The target is an N-acetyltransferase domain-containing protein from Actinomycetota.

Target sequence: MNPTVLIDRATEADLPAILALEETGFSASSRWVAASWSPELSGADHLVSAARAPDGVVLGVAAFQQIAEVADLNRVVVAASARGQGLGRALVAEGLAWAAERGAERMLLEVEWANEPALALYRGLGFVVISHRVNYYGTNRDALVMQRELVRGEAIA

Starting minibinder sequence: GSMLSKPIFFLPRSYEKNLEELVERLKKIEGVKSAKLEYAEEFDNWRIFVIFDERADEEEIRRIVLEEMEGLGAIVAMRTIPIPDQ

The two are predicted to dock like this:
Amino acid sequence: MNPTVLIDRATEADLPAILALEETGFSASSRWVAASWSPELSGADHLVSAARAPDGVVLGVAAFQQIAEVADLNRVVVAASARGQGLGRALVAEGLAWAAERGAERMLLEVEWANEPALALYRGLGFVVISHRVNYYGTNRDALVMQRELVRGEAIA
Amino acid sequence: GSMLSKPIFFLPRSYEKNLEELVERLKKIEGVKSAKLEYAEEFDNWRIFVIFDERADEEEIRRIVLEEMEGLGAIVAMRTIPIPDQ
Repeated sequence: MNPTVLIDRATEADLPAILALEETGFSASSRWVAASWSPELSGADHLVSAARAPDGVVLGVAAFQQIAEVADLNRVVVAASARGQGLGRALVAEGLAWAAERGAERMLLEVEWANEPALALYRGLGFVVISHRVNYYGTNRDALVMQRELVRGEAIA
Repeated sequence: GSMLSKPIFFLPRSYEKNLEELVERLKKIEGVKSAKLEYAEEFDNWRIFVIFDERADEEEIRRIVLEEMEGLGAIVAMRTIPIPDQ
């Protein structure tokens, strides 16, 4: 029996849990640190969504920012033990809904070209590749820029 | 002013009856002006658009949603936003 997971807005109180997720999901050179997360959690033009187990354990987070008509998906982290359950998709869908209701016309993201699970996730949510940045993450580690168009009030989620 | 709560349910289409029962419970909350269920084909999820005024309590809406979803293994995303006066 799978417990119900709640996705809602993260706050500064969640910062320790978010940092713990970063340690399990990324190398030291790739992980975000507290100084990167704090502005995302407190910014007026930002949303951090958290997926929570019934006992309050944070299973994943996603960070978004919107400036004028453009939103960005800045980070998605899902605990390794919780992957494959649709949490990444739900976290991003919440951000798309948030951005659309604030009047964003599109959302952008960057993803490593070889990251097939993330690419499948984003394509399933209607993102399409619009650009390619050679060696963005290092030698032979290109980034794809993906975009999803938004319509306010449309059924993003 | 009015508020919108738009819970999103990542559940298969076979859960339609569960969600219809939830909609009927939500409609009975004092201050709820409407509750509408929709299935989003593109994202394979459900959503309920709950419009309510200051007589309703956002926390009661959340409690009822989570109560009805208990044991189903759902992923539920919840936010409440103001509705502009137009």

All structures and effects described here are computed predictions, and binding has not been measured.

The first step, R79K, weakens the modelled interaction relative to the starting design, which serves as the reference. Binder R79, on strand 4, lies against target E94 and W98 and forms a salt bridge with E94. With lysine, the binder cannot be placed reliably. Since the positive charge is retained, the loss may reflect arginine's greater reach and flat guanidinium group, which suit a site with both acidic and aromatic neighbours.

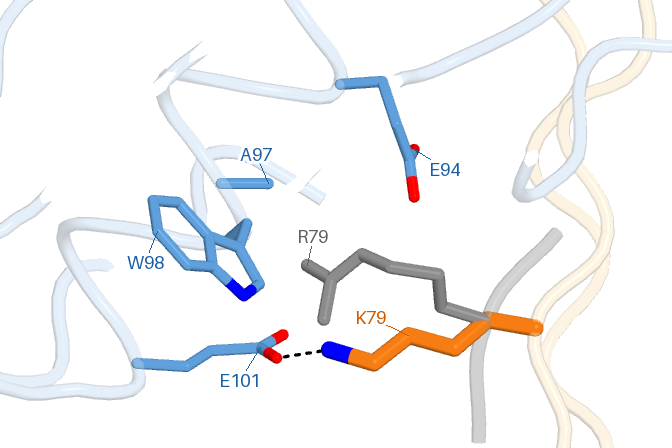
R79K near target E94, A97, W98 and E101, with the old side chain in gray, the new one in orange and target residues in blue. The close-ups each come from a single predicted structure, whose polar contacts are dashed; the text counts only contacts that most of the models share.

Predicted binding is reduced by F43Y. Binder F43, a loop residue, rests against target R148 and I156 and makes a backbone hydrogen bond to R89. Tyrosine leaves the binding mode uncertain, perhaps because the added hydroxyl finds too little room or no polar partner.

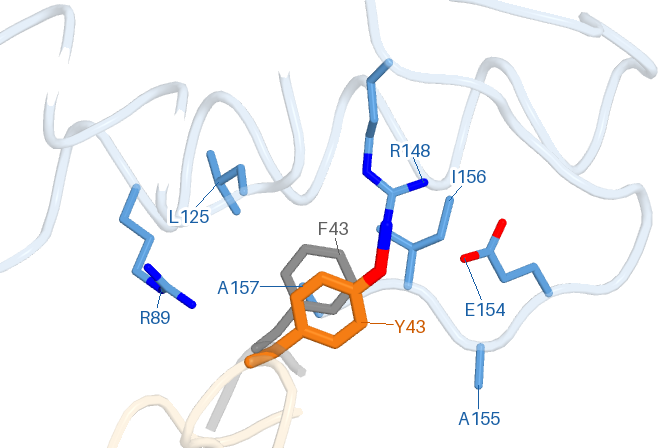
F43Y with target R89, L125, R148 and E154 to A157.

With P84L, near the binder's C-terminus, the modelled interaction gets weaker. This loop proline has no persistent contact with the target, yet the leucine variant has no well-defined position. The contacts do not explain the result.

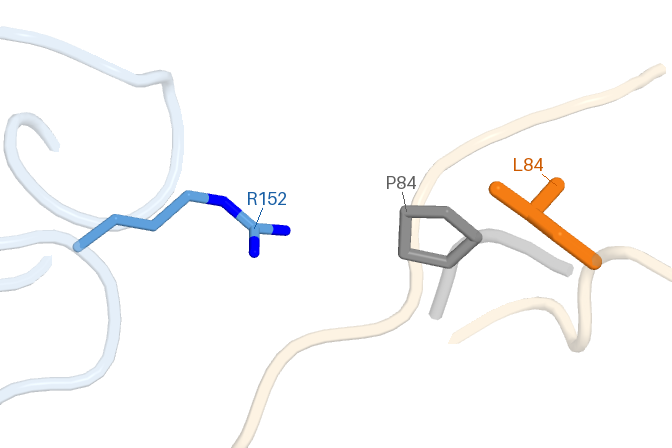
The P84L variant superposed on the earlier design's pose, with target R152.

A74L reduces predicted binding. Binder A74, in the loop before strand 4, hydrogen bonds through its backbone to target T4 and V5, whereas the variant fails to dock convincingly. Leucine has the same backbone groups, so its bulk may be what hinders the close approach of the two chains.

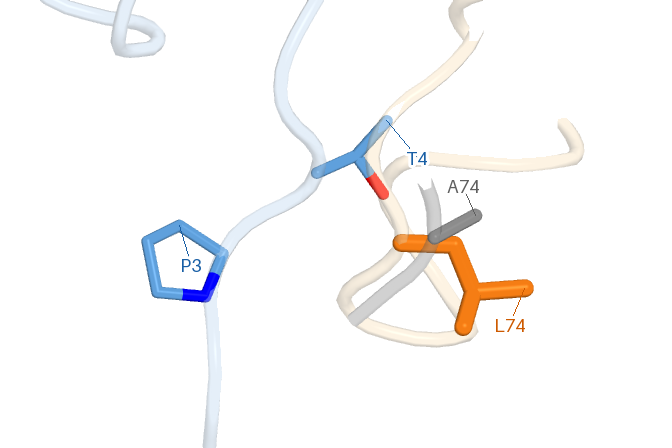
The A74L variant superposed on the earlier design's pose, with target P3 and T4.

L72M leaves predicted binding essentially unchanged. Leucine and methionine at this binder loop position both only graze target N2 and T4, consistent with a peripheral site that accepts either hydrophobic side chain. Elsewhere, binder E42 is no longer close to the like-charged target E154, with no evident benefit. The substitution is not kept.

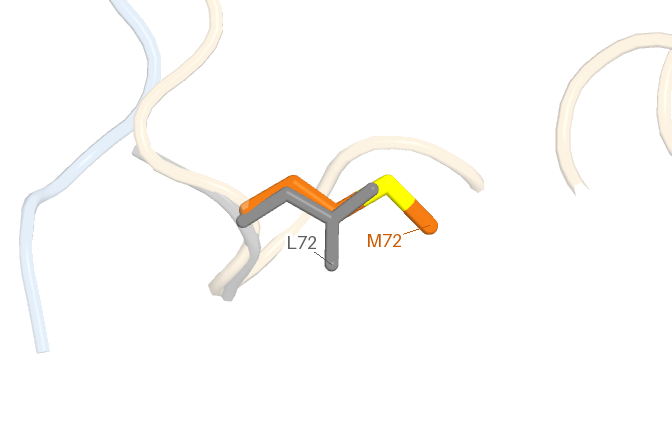
L72M, with no target residue near enough to be drawn.

The modelled interaction weakens with G73L. The main chain of binder G73 hydrogen bonds to that of target N2, and the leucine variant yields no dependable complex. Glycine can adopt backbone angles that are unfavourable for other residues, so leucine may distort this loop or crowd the target's N-terminus.

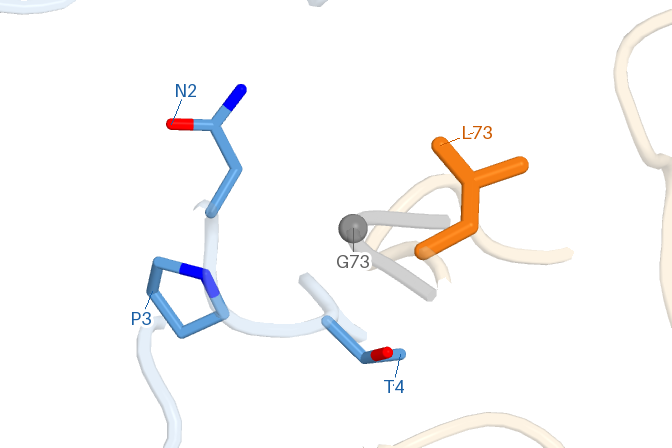
The G73L variant superposed on the earlier design's pose, with target N2, P3 and T4.

D44R lowers predicted binding. Binder D44, on strand 3, makes only marginal contact with target R89, and after the charge reversal the binder's placement is uncertain. Repulsion between the two arginines is a plausible cause, although the original contact is too slight to establish it.

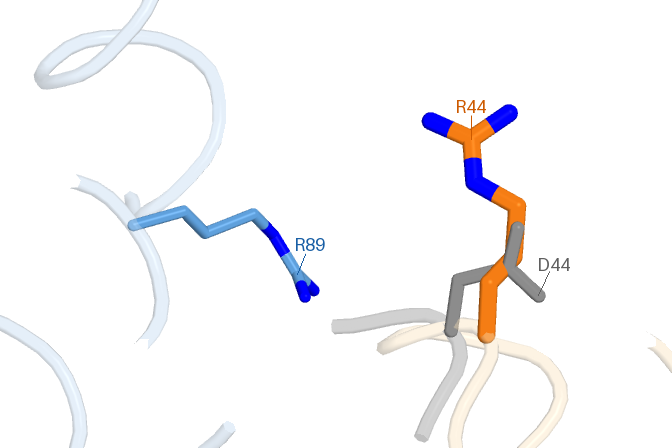
D44R with target R89.

For M69L, in binder helix 2, predicted binding is reduced. M69 contacts target T4 through a backbone hydrogen bond, and no reliable arrangement emerges with leucine. That bond does not directly account for a side-chain preference, but the long, unbranched methionine may help hold the helix in position.

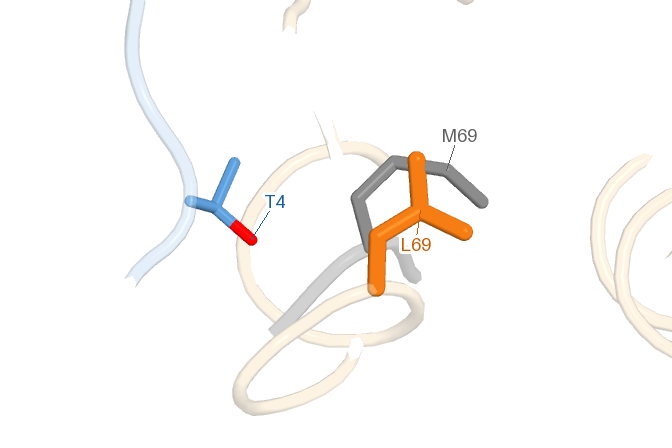
M69L with target T4.

L66F, in the same helix, also weakens the modelled interaction. Binder L66 makes hydrophobic contact with target L6, while the phenylalanine variant has no settled binding mode. Both side chains are nonpolar, which suggests that the larger, rigid ring fits the space poorly.

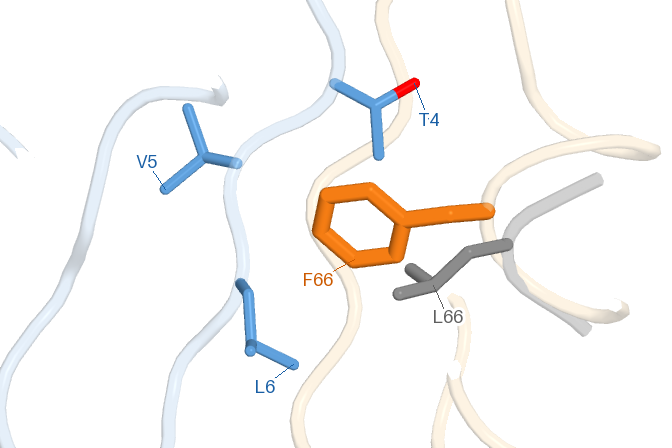
L66F with target T4, V5 and L6.

Predicted binding falls with I75N. From strand 4, binder I75 nestles against target I7, G86 and L87, a largely nonpolar patch. The asparagine variant cannot be positioned with confidence. Its amide would be costly to bury here, and asparagine also favours strand conformations less than isoleucine does.

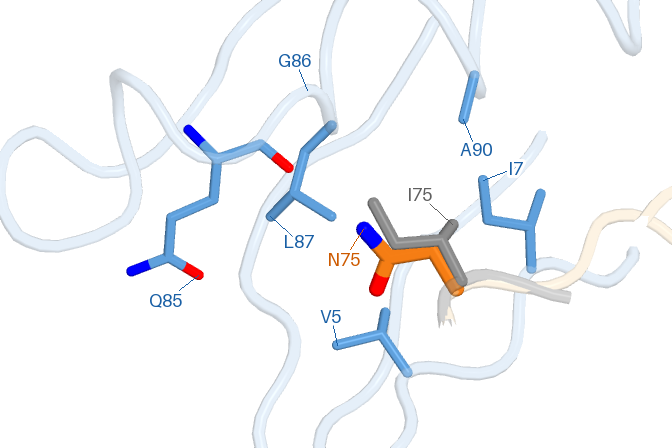
The I75N variant superposed on the earlier design's pose, with target V5, I7, Q85, G86, L87 and A90.

I8W makes no appreciable difference to predicted binding. On binder strand 1, I8 lightly brushes target E94, A97 and A157, whereas tryptophan sits firmly against A97. The site evidently has room for a large ring, but the closer contact brings no net gain, and the reference keeps I8.

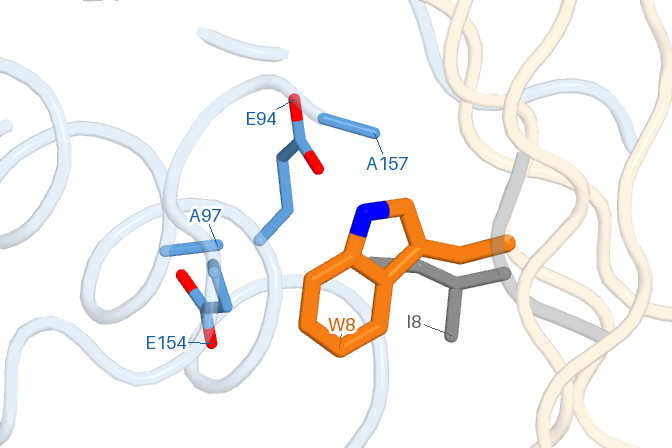
I8W with target E94, A97, E154 and A157.

A77S makes the modelled interaction weaker. Binder A77, on strand 4, fits against target I7 and E94, and serine leaves the complex poorly defined. The change in size is small, so the likelier cost is a hydroxyl placed in a close-fitting, partly nonpolar site.

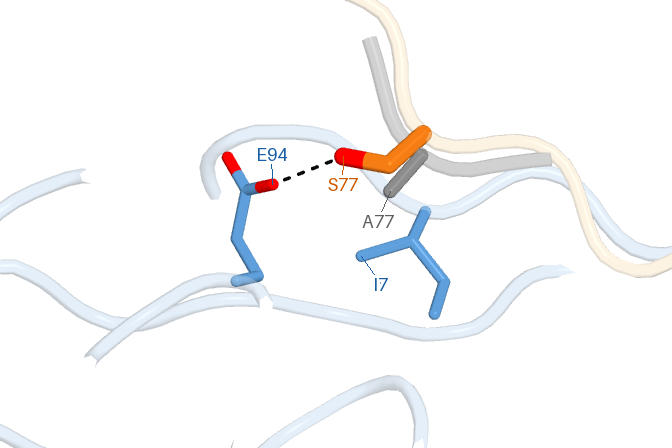
A77S with target I7 and E94.

A second substitution at binder position 69, M69D, reduces predicted binding. In place of the arrangement with a backbone hydrogen bond to target T4, there is again no trustworthy placement. Aspartate is charged and forms helices poorly, but nonpolar leucine is also unfavourable, so the length and flexibility of methionine may be what both replacements lack.

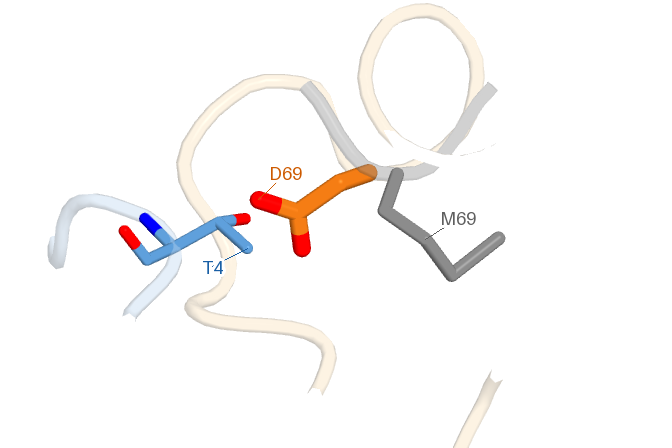
The M69D variant superposed on the earlier design's pose, with target T4.

P7N improves predicted binding and becomes the reference. Neither proline nor asparagine at this position in binder strand 1 holds a steady contact with the target, but the neighbouring residues rearrange. Binder F9 gains contact with target A157, binder K6 loses its salt bridge to target E101, and binder F10 leaves target A90 and A93. These exchanges do not obviously explain the gain. Replacing proline restores a backbone NH and relaxes a conformational constraint, which may let the strand settle more favourably.

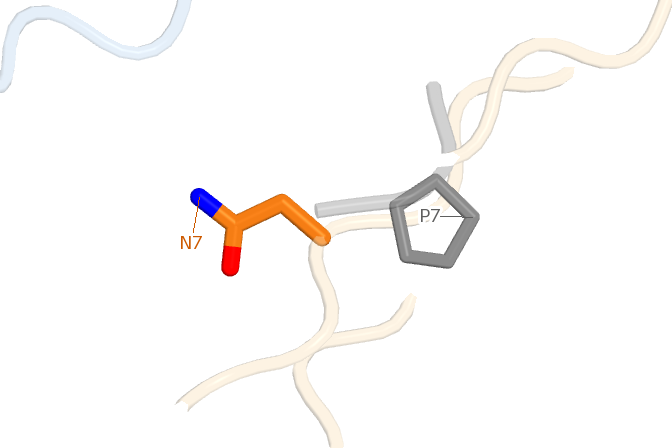
P7N, with no target residue near enough to be drawn.

Adding K6V to the P7N reference makes the modelled interaction much stronger, and it is carried forward. Binder K6 no longer has a lasting target contact at this stage, and valine makes none either. Instead, the binder shifts on the target: its N7 now hydrogen bonds to target E94, and its F9 moves from target A157 to the helical A90 and A93. The benefit therefore appears indirect. The β-branched valine may stabilise strand 1 in a way that presents these neighbours to the target helix.

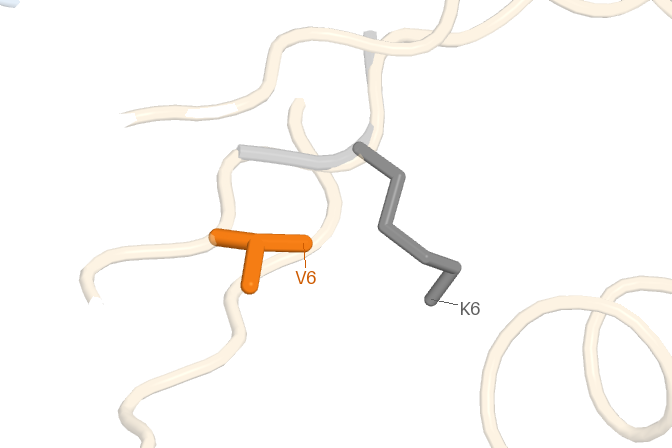
K6V, with the old binder superposed on the new pose and no target residue near enough to be drawn.

Predicted binding is greatly improved by F10Q, made on the reference carrying P7N and K6V, and this substitution is also kept. Binder F10, in a loop, now lies against target G86, whereas glutamine only skims Q85 and G86. Elsewhere, binder G73 gains a backbone hydrogen bond to target T4, and binder R79 gains contact with target L47. With F9 already covering A90 and A93, a flexible polar residue may suit this edge better than a second ring and allow strand 4 and its preceding loop to seat more closely.

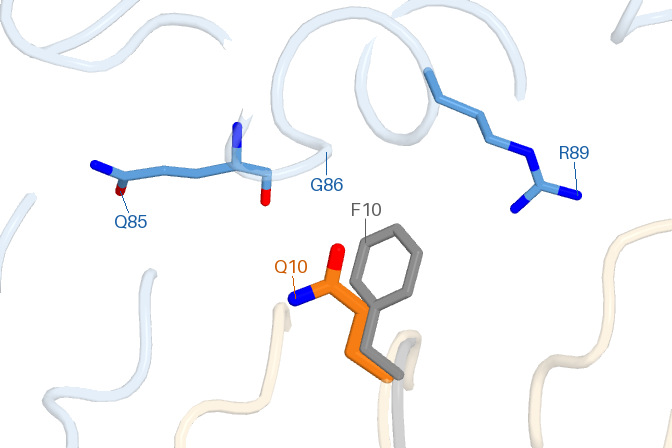
F10Q with target Q85, G86 and R89.

The best design overall combines K6V, P7N and F10Q. It has a confidently modelled interface and far stronger predicted binding than the starting design.

Final minibinder sequence: GSMLSVNIFQLPRSYEKNLEELVERLKKIEGVKSAKLEYAEEFDNWRIFVIFDERADEEEIRRIVLEEMEGLGAIVAMRTIPIPDQ

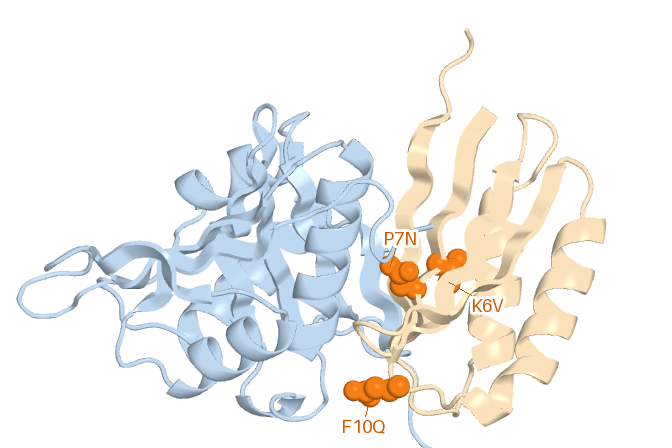
The whole final complex, with the target in pale blue, the binder in pale orange and side chains that differ from the start as orange spheres.

For this target, the predictions favour a binder that pairs its backbone with the target's N-terminal segment and covers the neighbouring helix. Binder G73, A74, V76 and M78 supply main-chain hydrogen bonds along target N2 to I7, with glycine and alanine preferred to leucine at positions 73 and 74. Strand 4 needs a hydrophobic I75 against target I7, G86, L87 and A90, and a small nonpolar A77 against I7 and E94. Arginine is favoured at binder position 79, where it meets target L47 and W98 and forms salt bridges with E94 and E101. In helix 2, the preferred residues are L66, against target L6, and M69, beside target T4.

Along the target helix, the favoured arrangement places the ring of binder F9 on A90 and A93, the amide of binder N7 at E94, and binder F43 against R89, A93, L96 and L125. Binder E42 adds a salt bridge to target R148, while binder F49 and I81 contact target I156 and E101, respectively. Valine at binder position 6 and glutamine at position 10 appear to help indirectly, and each was tested only after the preceding gains.

The predictions argue against extra bulk at binder positions 66, 73 and 74, polar groups at 43, 75 and 77, arginine at 44 beside target R89, and proline at 7. They also disfavour replacing M69, R79 or P84 with the residues tried, even where the exchange seems conservative or the position makes no steady contact with the target.